Target: Flavodoxin, from Rhodococcus: MTVLVVAGSNRGVTHQVAEVIAESLGRRDIEVTLGEVGDLDRVVEFEAVIIGSGAESGKWPAEAGELCRRYADALTQQQVWLFSAPVEENSAIRGEVEVPELLAALAARDHKYFPSPDPDEVMAWTSFIADELEGNS
Starting binder, a minibinder of 85 residues: MRTLTVRDLEALGLDLERIVEAKERDTSSMPRVGGLLFHASDPESPHFFILYAYDKETGRTYRFRVRLSPEDAERYERLRERFRR

This is the structural model for those sequences.
């Protein structure tokens, strides 16, 4: 079982969540690549993809939405999960793409916004994903 | 997979509004009851949604189907629209 975890253009909190997700999947003996945006060129090599972005009022930045659109044909063939993290106060990042629209466009299985983030919530959500991938639920 | 009703959620200390708010609103945390963290998936059907629970002490997960009556399904959708604003 191989999983790609990618945080979009936002390095801070979004990347930290991606790190926790990757670490948590690894403890379940799931083979994980904590990747960069460029690794989406190889999405067909993974059985599942988890994509995160900073979000403002339920919306992802245009750049993150454009990335999802660019790879949608490949992503819809895989199991996809989306997560969102807070955008830093006074950030120039502006939400433009509605998360529900992204879920539909990618045929994504689920989305979760992590408001703080709380590591317990990240681990819980990741555990649900791991169960789905292993068929344990 | 065990199937629950919305009334069963209330017996667990949850309710539909709390679950939907946590799912849709950026500022909301996962509902917590008795050491369990709860998360709903988006429904593939207007008739149910999937509810997950995680016990941080044991690492165990639980998965339930929550059946929605027609009235509850309408309420679910109204709540989603409200919280997405």
């Amino acid at each position: 079982m191989t999983v790609l975890v990618v945080a979009g253009s936002n390095r801070g909190v979004t990347h930290q969540v991606a790190e926790v997700i990757a670490e948590s999947l690894g403890r379940r003996d799931i083979e994980v690549t904590l990747g960069e945006v460029g690794d989406l060129d190889r999405v067909v090599e993974f059985e599942a993809v988890i994509i995160g972005s900073g979000a403002e009022s339920g919306k992802w930045p245009a750049e993150a939405g454009e990335l999802c659109r660019r790879y949608a044909d490949a992503l819809t063939q895989q199991q996809v999960w989306l997560f969102s993290a807070p955008v830093e106060e006074n950030s120039a990042i502006r939400g433009e793409v509605e998360v529900p629209e992204l879920l539909a466009a990618l045929a994504a299985r689920d989305h979760k916004y992590f408001p703080s983030p709380d590591p317990d919530e990240v681990m819980a959500w990741t555990s649900f994903i791991a169960d789905e991938l292993e068929g344990n639920s | 997979m065990r199937t629950l009703t919305v009334r069963d959620l209330e017996a667990l200390g949850l309710d539909l509004e709390r679950i939907v708010e946590a799912k849709e609103r950026d500022t909301s945390s996962m509902p917590r009851v008795g050491g369990l963290l709860f998360h709903a998936s988006d429904p593939e059907s207007p008739h149910f949604f999937i509810l997950y629970a995680y016990d941080k002490e044991t690492g165990r997960t639980y998965r339930f189907r929550v059946r929605l009556s027609p009235e509850d399904a309408e309420r679910y959708e109204r709540l989603r629209e409200r919280f997405r604003r």

Nothing here has been measured in a lab: the structures are computed models, and each call of better or worse comes from how a structure prediction model scores the interface.

### Y54→V with R84→M

Introduced into the starting design, Y54→V and R84→M are predicted to produce a large loss in binding to the target. Binder Y54 sits on the second strand, where its ring lies against target residues A124, S127 and F128. Binder R84, in a loop near the C-terminus, only grazes target P100. The variant gives no pose reliable enough to read new contacts from. Valine is smaller than tyrosine and has no aromatic ring, so lost packing at 54 is a plausible cause, but two mutations went in together and neither can be blamed alone. The starting design stays as the incumbent.

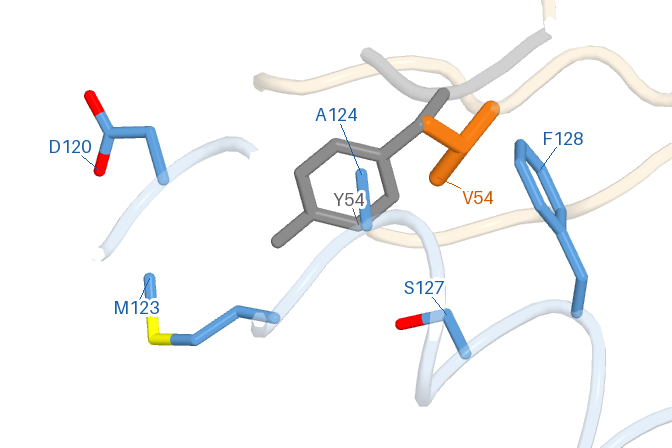
Close-up of Y54→V, old side chain gray, new one orange, with target residues D120, M123, A124, S127 and F128 in blue. Each close-up shows one of several predicted models, with close polar atoms joined by dashes; some don't hold up in repeat predictions, and the text doesn't count them.

### S41→R

S41→R is predicted to be a large loss for binding. S41 is on the binder's first strand and makes only slight contact with target D110. On charge alone, an arginine near an aspartate looks attractive, yet the model no longer settles on a trustworthy pose. The likely problem is size: arginine is far bulkier than serine, and this spot may not have room for it. The incumbent is unchanged.

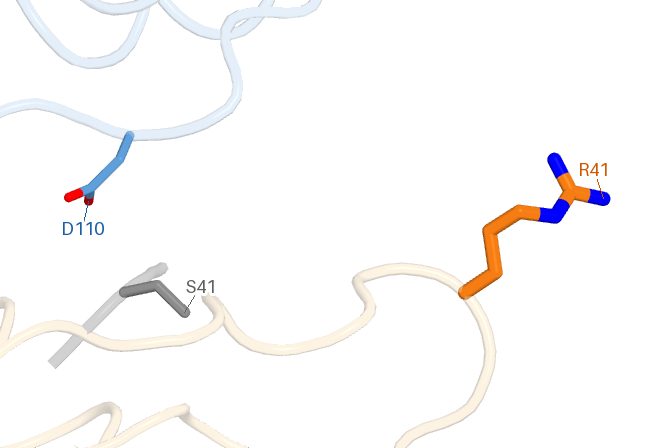
S41→R laid onto the earlier design's pose, with target residue D110 drawn.

### A53→M

Following A53→M, this binder is predicted to bind the target much less tightly. A53 is on the binder's second strand, between Y52 and Y54, and just touches target F128. Methionine is nonpolar, like alanine, and could in principle add contact with that phenylalanine. Instead the predicted pose loses its reliability, so there are no new contacts to describe. Since the polarity hardly changes, the extra bulk is the more likely culprit. The incumbent stays.

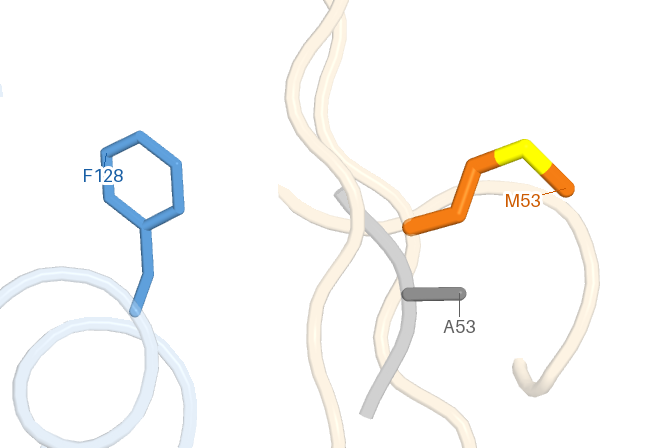
Close-up of A53→M beside target residue F128.

### A53→W

Introduced into the incumbent, A53→W is predicted to produce a large loss in binding to the target. This is the same second-strand alanine, with the same light touch on target F128, now replaced by the largest side chain available. An aromatic partner for F128 sounds reasonable on paper, but again no dependable pose comes out. Methionine and tryptophan differ in shape and aromaticity and share being much larger than alanine, which suggests that position 53 needs to stay small. The incumbent carries on.

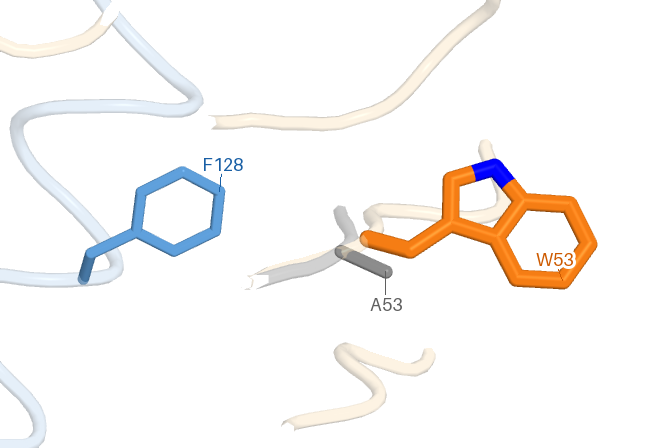
A53→W laid onto the earlier design's pose, with target residue F128 drawn.

### K23→N

K23→N is predicted to be binding-neutral. K23, on the binder's second helix, forms a salt bridge with target D110, and its side chain hydrogen-bonds to the backbone of target H111. Asparagine is shorter and uncharged, and it makes no lasting contact with the target. Losing a salt bridge without a penalty is a useful reminder that a contact on the list isn't always one that matters. This one may have been adding little to begin with. A tie doesn't replace the incumbent, so K23 remains.

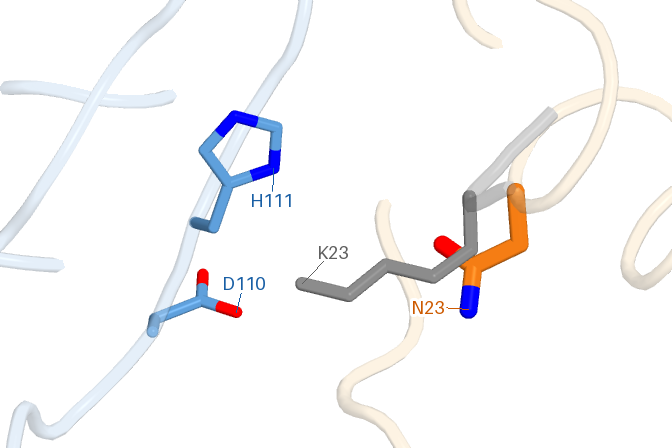
Close-up of K23→N near target residues D110 and H111.

### M30→R

Following M30→R, this binder is predicted to bind the target much less tightly. M30 sits in a binder loop, with its side chain against target K112, E121, A124 and W125. Its backbone also hydrogen-bonds to E121. The variant yields no pose worth trusting. Arginine could have paired with E121, but it puts a positive charge where an uncharged side chain had been resting on A124 and W125, and close to the positive K112. That mismatch is a reasonable inference for the loss. The incumbent keeps its methionine.

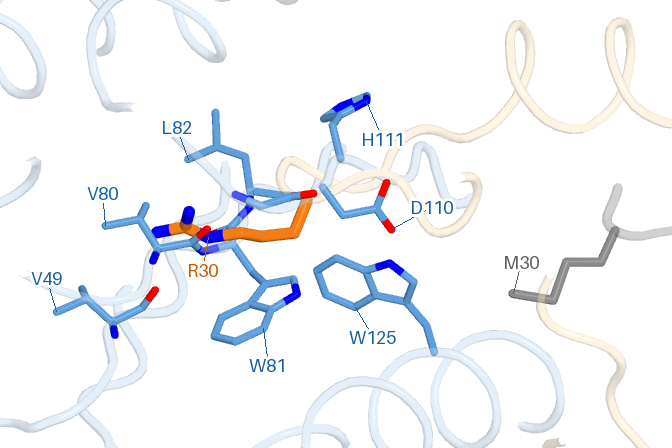
M30→R laid onto the earlier design's pose, with target residues including R109, D110, H111 and W125 drawn.

### Y52→R with T61→S

Introduced into the incumbent, Y52→R and T61→S are predicted to produce a gain in binding to the target. Both residues are on binder strands, the second and third. Y52 packs against target F128 and hydrogen-bonds to E132; R52 still packs against F128 but now forms a salt bridge with E132. T61 touches S127, F128 and D131, with a hydrogen bond to D131; S61 keeps its contact with F128 and hydrogen-bonds to S127 instead.

Elsewhere, Y54 picks up target M123, while D26 loses its hydrogen bond to the backbone of S57, H39 loses K112, and R63 gives up its own salt bridge with E132. Placing a positive charge against E132 fits the gain, but the two mutations arrive together, so the credit can't be divided. Both are carried forward in the new incumbent.

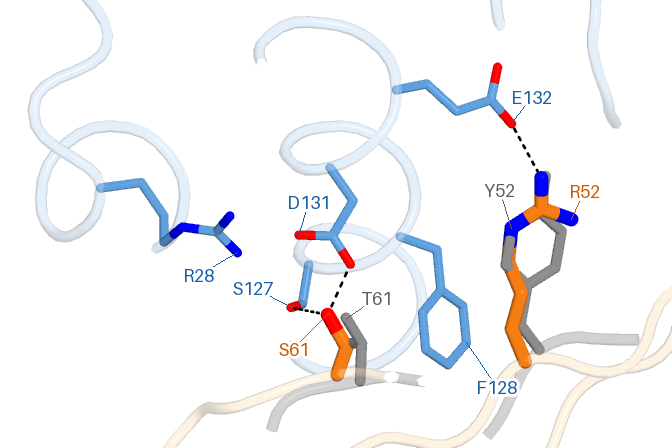
Close-up of Y52→R and T61→S with target residues R28, S127, F128, D131 and E132.

### H39→Q

H39→Q is predicted to be a gain for binding. Position 39 is on the binder's first strand. In the incumbent, H39 hydrogen-bonds to target D110 and packs against F128, and Q39 does exactly the same two things. The contacts therefore don't explain the improvement. What they do show is that an uncharged polar side chain can fill both roles here without an aromatic ring. Q39 joins R52 and S61 in the new incumbent.

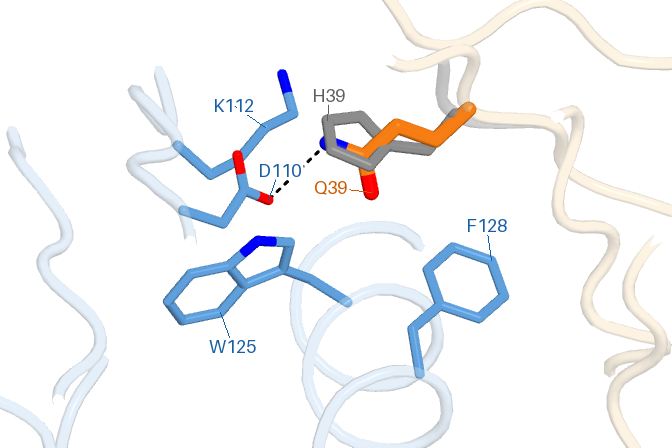
Close-up of H39→Q with target residues D110, K112, W125 and F128.

### L37→I with Q39→M

Following L37→I and Q39→M, this binder is predicted to bind the target as tightly as the incumbent. Both positions are on the first strand. L37 packs against target D120 and E121; I37 keeps D120 and swaps E121 for A124. Q39 gives up its hydrogen bond to D110 when it becomes methionine, but M39 holds on to F128 and adds W125. M30 loses its contact with A124 along the way.

The likely reading is a trade: a polar contact lost, some nonpolar contact gained. With two mutations at once, one could also be masking the other. The incumbent keeps L37 and Q39.

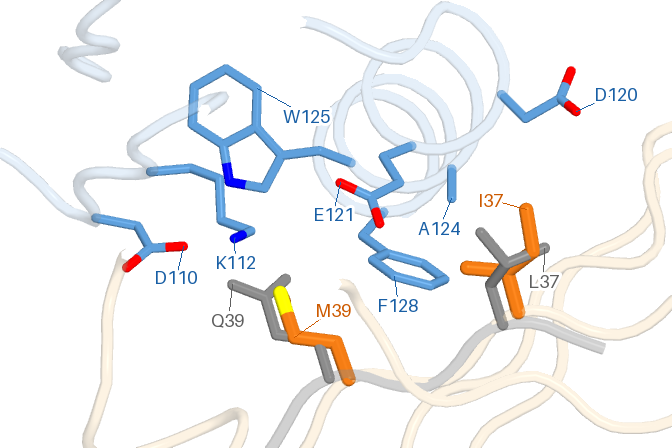
Close-up of L37→I and Q39→M with target residues D110, K112, D120, E121, A124, W125 and F128.

### D42→R

Introduced into the incumbent, D42→R is predicted to produce no net change in binding to the target. D42 is in a binder loop and has no lasting contact with the target, and neither does R42. Reversing a charge can matter a lot inside an interface, but here the side chain seems to be too far from the target for it to count. The incumbent stays.

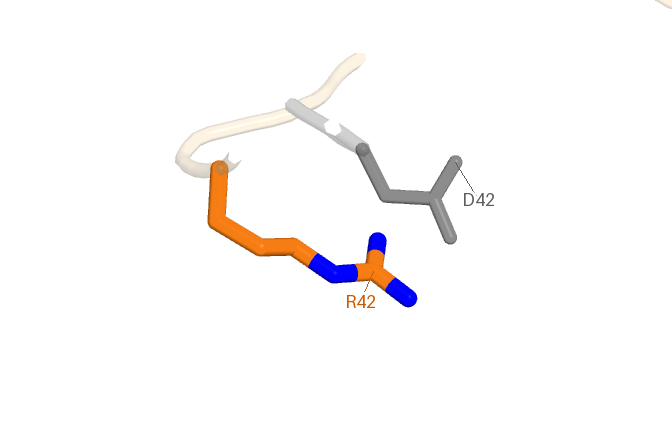
Close-up of D42→R, the old binder laid onto the new pose, with no target residue close enough to be drawn.

### G35→N with R82→Y

G35→N and R82→Y are together predicted to be binding-neutral. G35 is in a binder loop and R82 is on the third helix. Neither has a steady contact with the target, and N35 and Y82 don't gain one. With nothing touching before or after, a flat result is what you'd expect, and it also gives no sign that either change upsets the parts of the binder that do touch. The incumbent is kept.

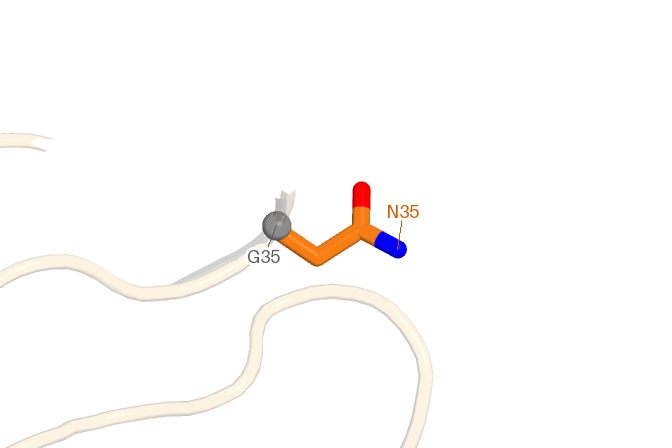
Close-up of G35→N, with no target residue close enough to be drawn.

### D26→N with E44→L

Following D26→N and E44→L, this binder is predicted to bind the target as tightly as the incumbent. Both are loop residues. D26 packs against target Y113, and so does N26, which is close in size but uncharged. E44 makes no steady contact, and neither does L44. R32 loses its salt bridge with target D120 in this variant, with no visible cost. The negative charge at 26 seems unnecessary, at least in this pairing. The incumbent remains.

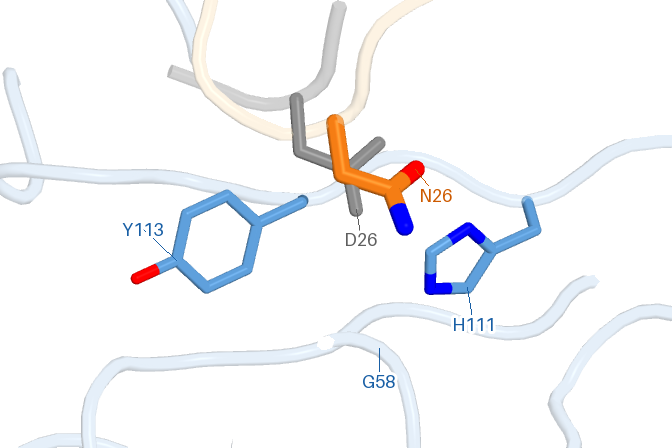
Close-up of D26→N with target residues G58, H111 and Y113.

### K23→R with T27→G

Introduced into the incumbent, K23→R and T27→G are predicted to produce no net change in binding to the target. K23 no longer has a steady contact in the incumbent, whereas R23 forms a salt bridge with target D110. T27, in a loop, just touches P115; G27 brushes Y113 and P115. The new salt bridge brings no predicted benefit, which agrees with the earlier asparagine variant, where losing one at this position cost nothing. The incumbent holds.

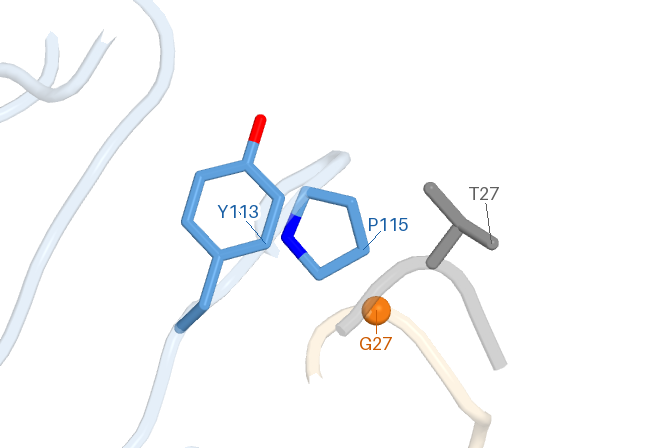
Close-up of T27→G with target residues Y113 and P115.

### S29→Q with L37→K

S29→Q and L37→K are together predicted to be a large loss for binding. In its loop, S29 only skims target E121, and Q29 packs against it properly. L37 packs against D120 and E121; K37 does too, and adds salt bridges with D118 and E121. On a contact count this looks like progress.

The catch is R32, which loses its salt bridges with both D118 and D120. A second positive charge probably competes for the same acidic patch, though S29→Q is also in play. The incumbent keeps S29 and L37.

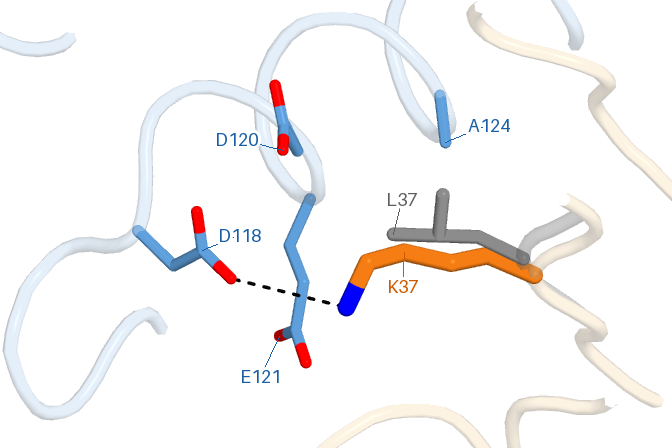
Close-up of L37→K with target residues D118, D120, E121 and A124.

### R32→Y with L37→N

Following R32→Y and L37→N, this binder is predicted to bind the target much less tightly. R32, a loop residue, bridges to target D118 and D120, while L37 packs against D120 and E121. Tyrosine can't supply the positive charge, and asparagine is polar where leucine is greasy. Either could do the damage, and the variant has no reliable pose to help decide between them. The incumbent is unchanged.

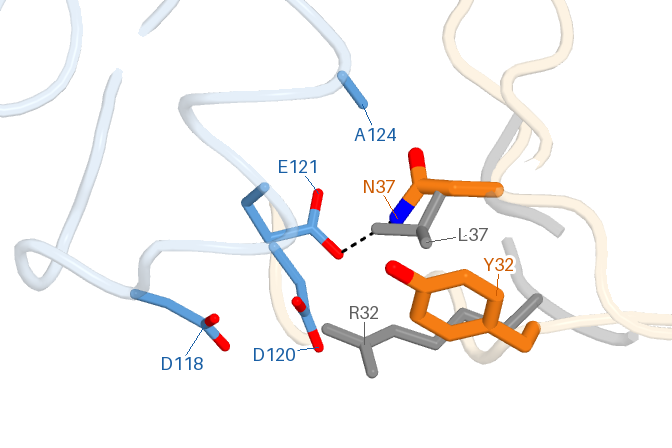
Close-up of R32→Y and L37→N with target residues D118, D120, E121 and A124.

### S28→W with K56→G

Introduced into the incumbent, S28→W and K56→G are predicted to produce a loss in binding to the target. S28, in a loop, grazes target K112, and W28 does no better despite its size. K56, also in a loop, packs against D120 and forms a salt bridge with it; G56 has no side chain to do either and loses touch with the target. The missing positive charge opposite D120 is the likelier cause, but this variant alone doesn't prove it. The incumbent keeps both residues.

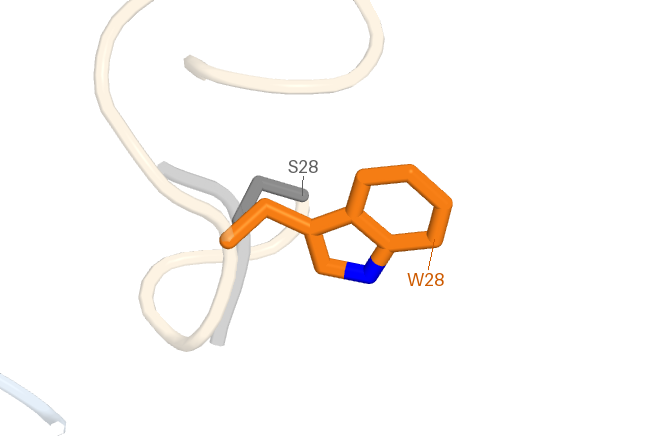
Close-up of S28→W, with no target residue close enough to be drawn.

### S28→G

S28→G is predicted to be binding-neutral. Glycine at this loop position still makes only light contact, with target K112 and now Y113. R32 loses its salt bridge with D120 here as well, again without a predicted cost. The serine side chain was doing little, so removing it changes little. The incumbent stays.

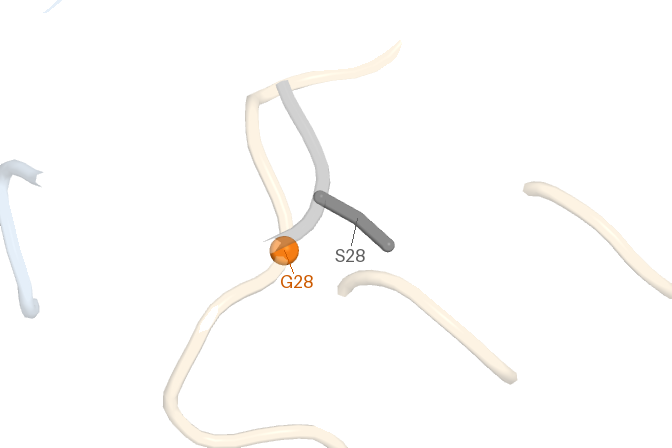
Close-up of S28→G, with no target residue close enough to be drawn.

### T27→G

Following T27→G, this binder is predicted to bind the target as tightly as the incumbent. The loop contact shifts from a light touch on target P115 to equally light ones on Y113 and P115. Tested alone, the mutation is neutral, so it wasn't hiding a benefit from K23→R in the earlier pair. The incumbent keeps T27.

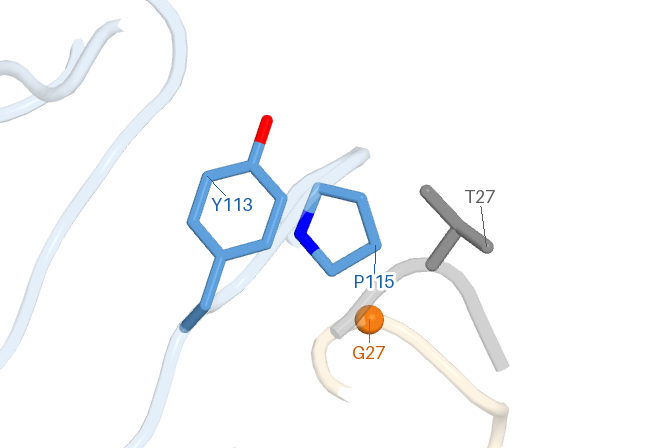
Close-up of T27→G with target residues Y113 and P115.

### What this target wants from a binder

The best design overall is the starting binder plus Y52→R, T61→S and H39→Q, and it is predicted to be far better than the start: MRTLTVRDLEALGLDLERIVEAKERDTSSMPRVGGLLFQASDPESPHFFILRAYDKETGRSYRFRVRLSPEDAERYERLRERFRR

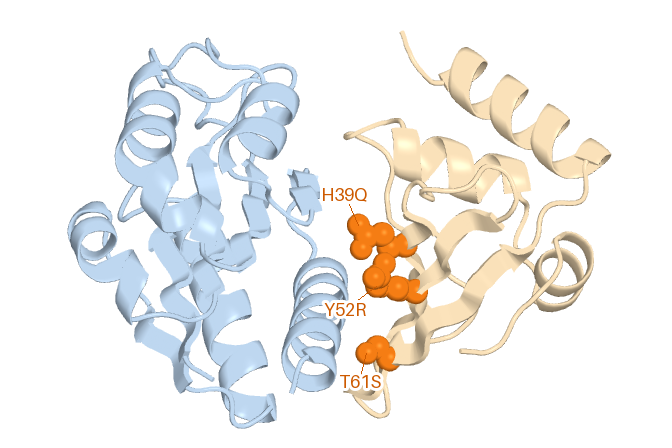
The whole final complex, target pale blue and binder pale orange, with the side chains that differ from the start as orange spheres.

The predictions favor a binder that matches two features of this surface: nonpolar ground around A124, W125 and F128, and acidic residues around it, namely D118, D120, E121 and E132.

For the nonpolar part, keep an uncharged, greasy side chain at 30, where methionine works and arginine is a large predicted loss. Position 37 looks similar: leucine is good and isoleucine is tolerated, while lysine and asparagine appear only in losing pairs. Tyrosine at 54 is worth keeping for its broad packing, though its one test also changed R84.

For the acidic part, the predictions favor positive charge at 32, 52 and 56, facing D118 and D120, E132, and D120 respectively. The evidence is suggestive rather than clean, because each of those positions was only changed alongside another. R32's link to D120 also comes and goes without a predicted cost, so D118 may be its steadier partner. Position 39 suits glutamine better than histidine, and methionine there is neutral when paired with L37→I. Serine at 61 is part of the winning pair, with its own share unknown.

Avoid bulk at 41 and 53, which sit close to the target but take larger side chains badly. Avoid adding positive charge just because an acid is nearby, too: it fails at 30 and 41, and at 37 it coincides with R32 losing its partners. Positions 23 and 27 look forgiving, as does 42, and the pairs covering 26, 35, 44 and 82 are flat. At 28, glycine is fine, while tryptophan was only tried together with the loss of K56.

The broader lesson is to ask what a new contact displaces. A salt bridge gained at 23 is predicted to add nothing, and those gained at 37 come with a large predicted loss.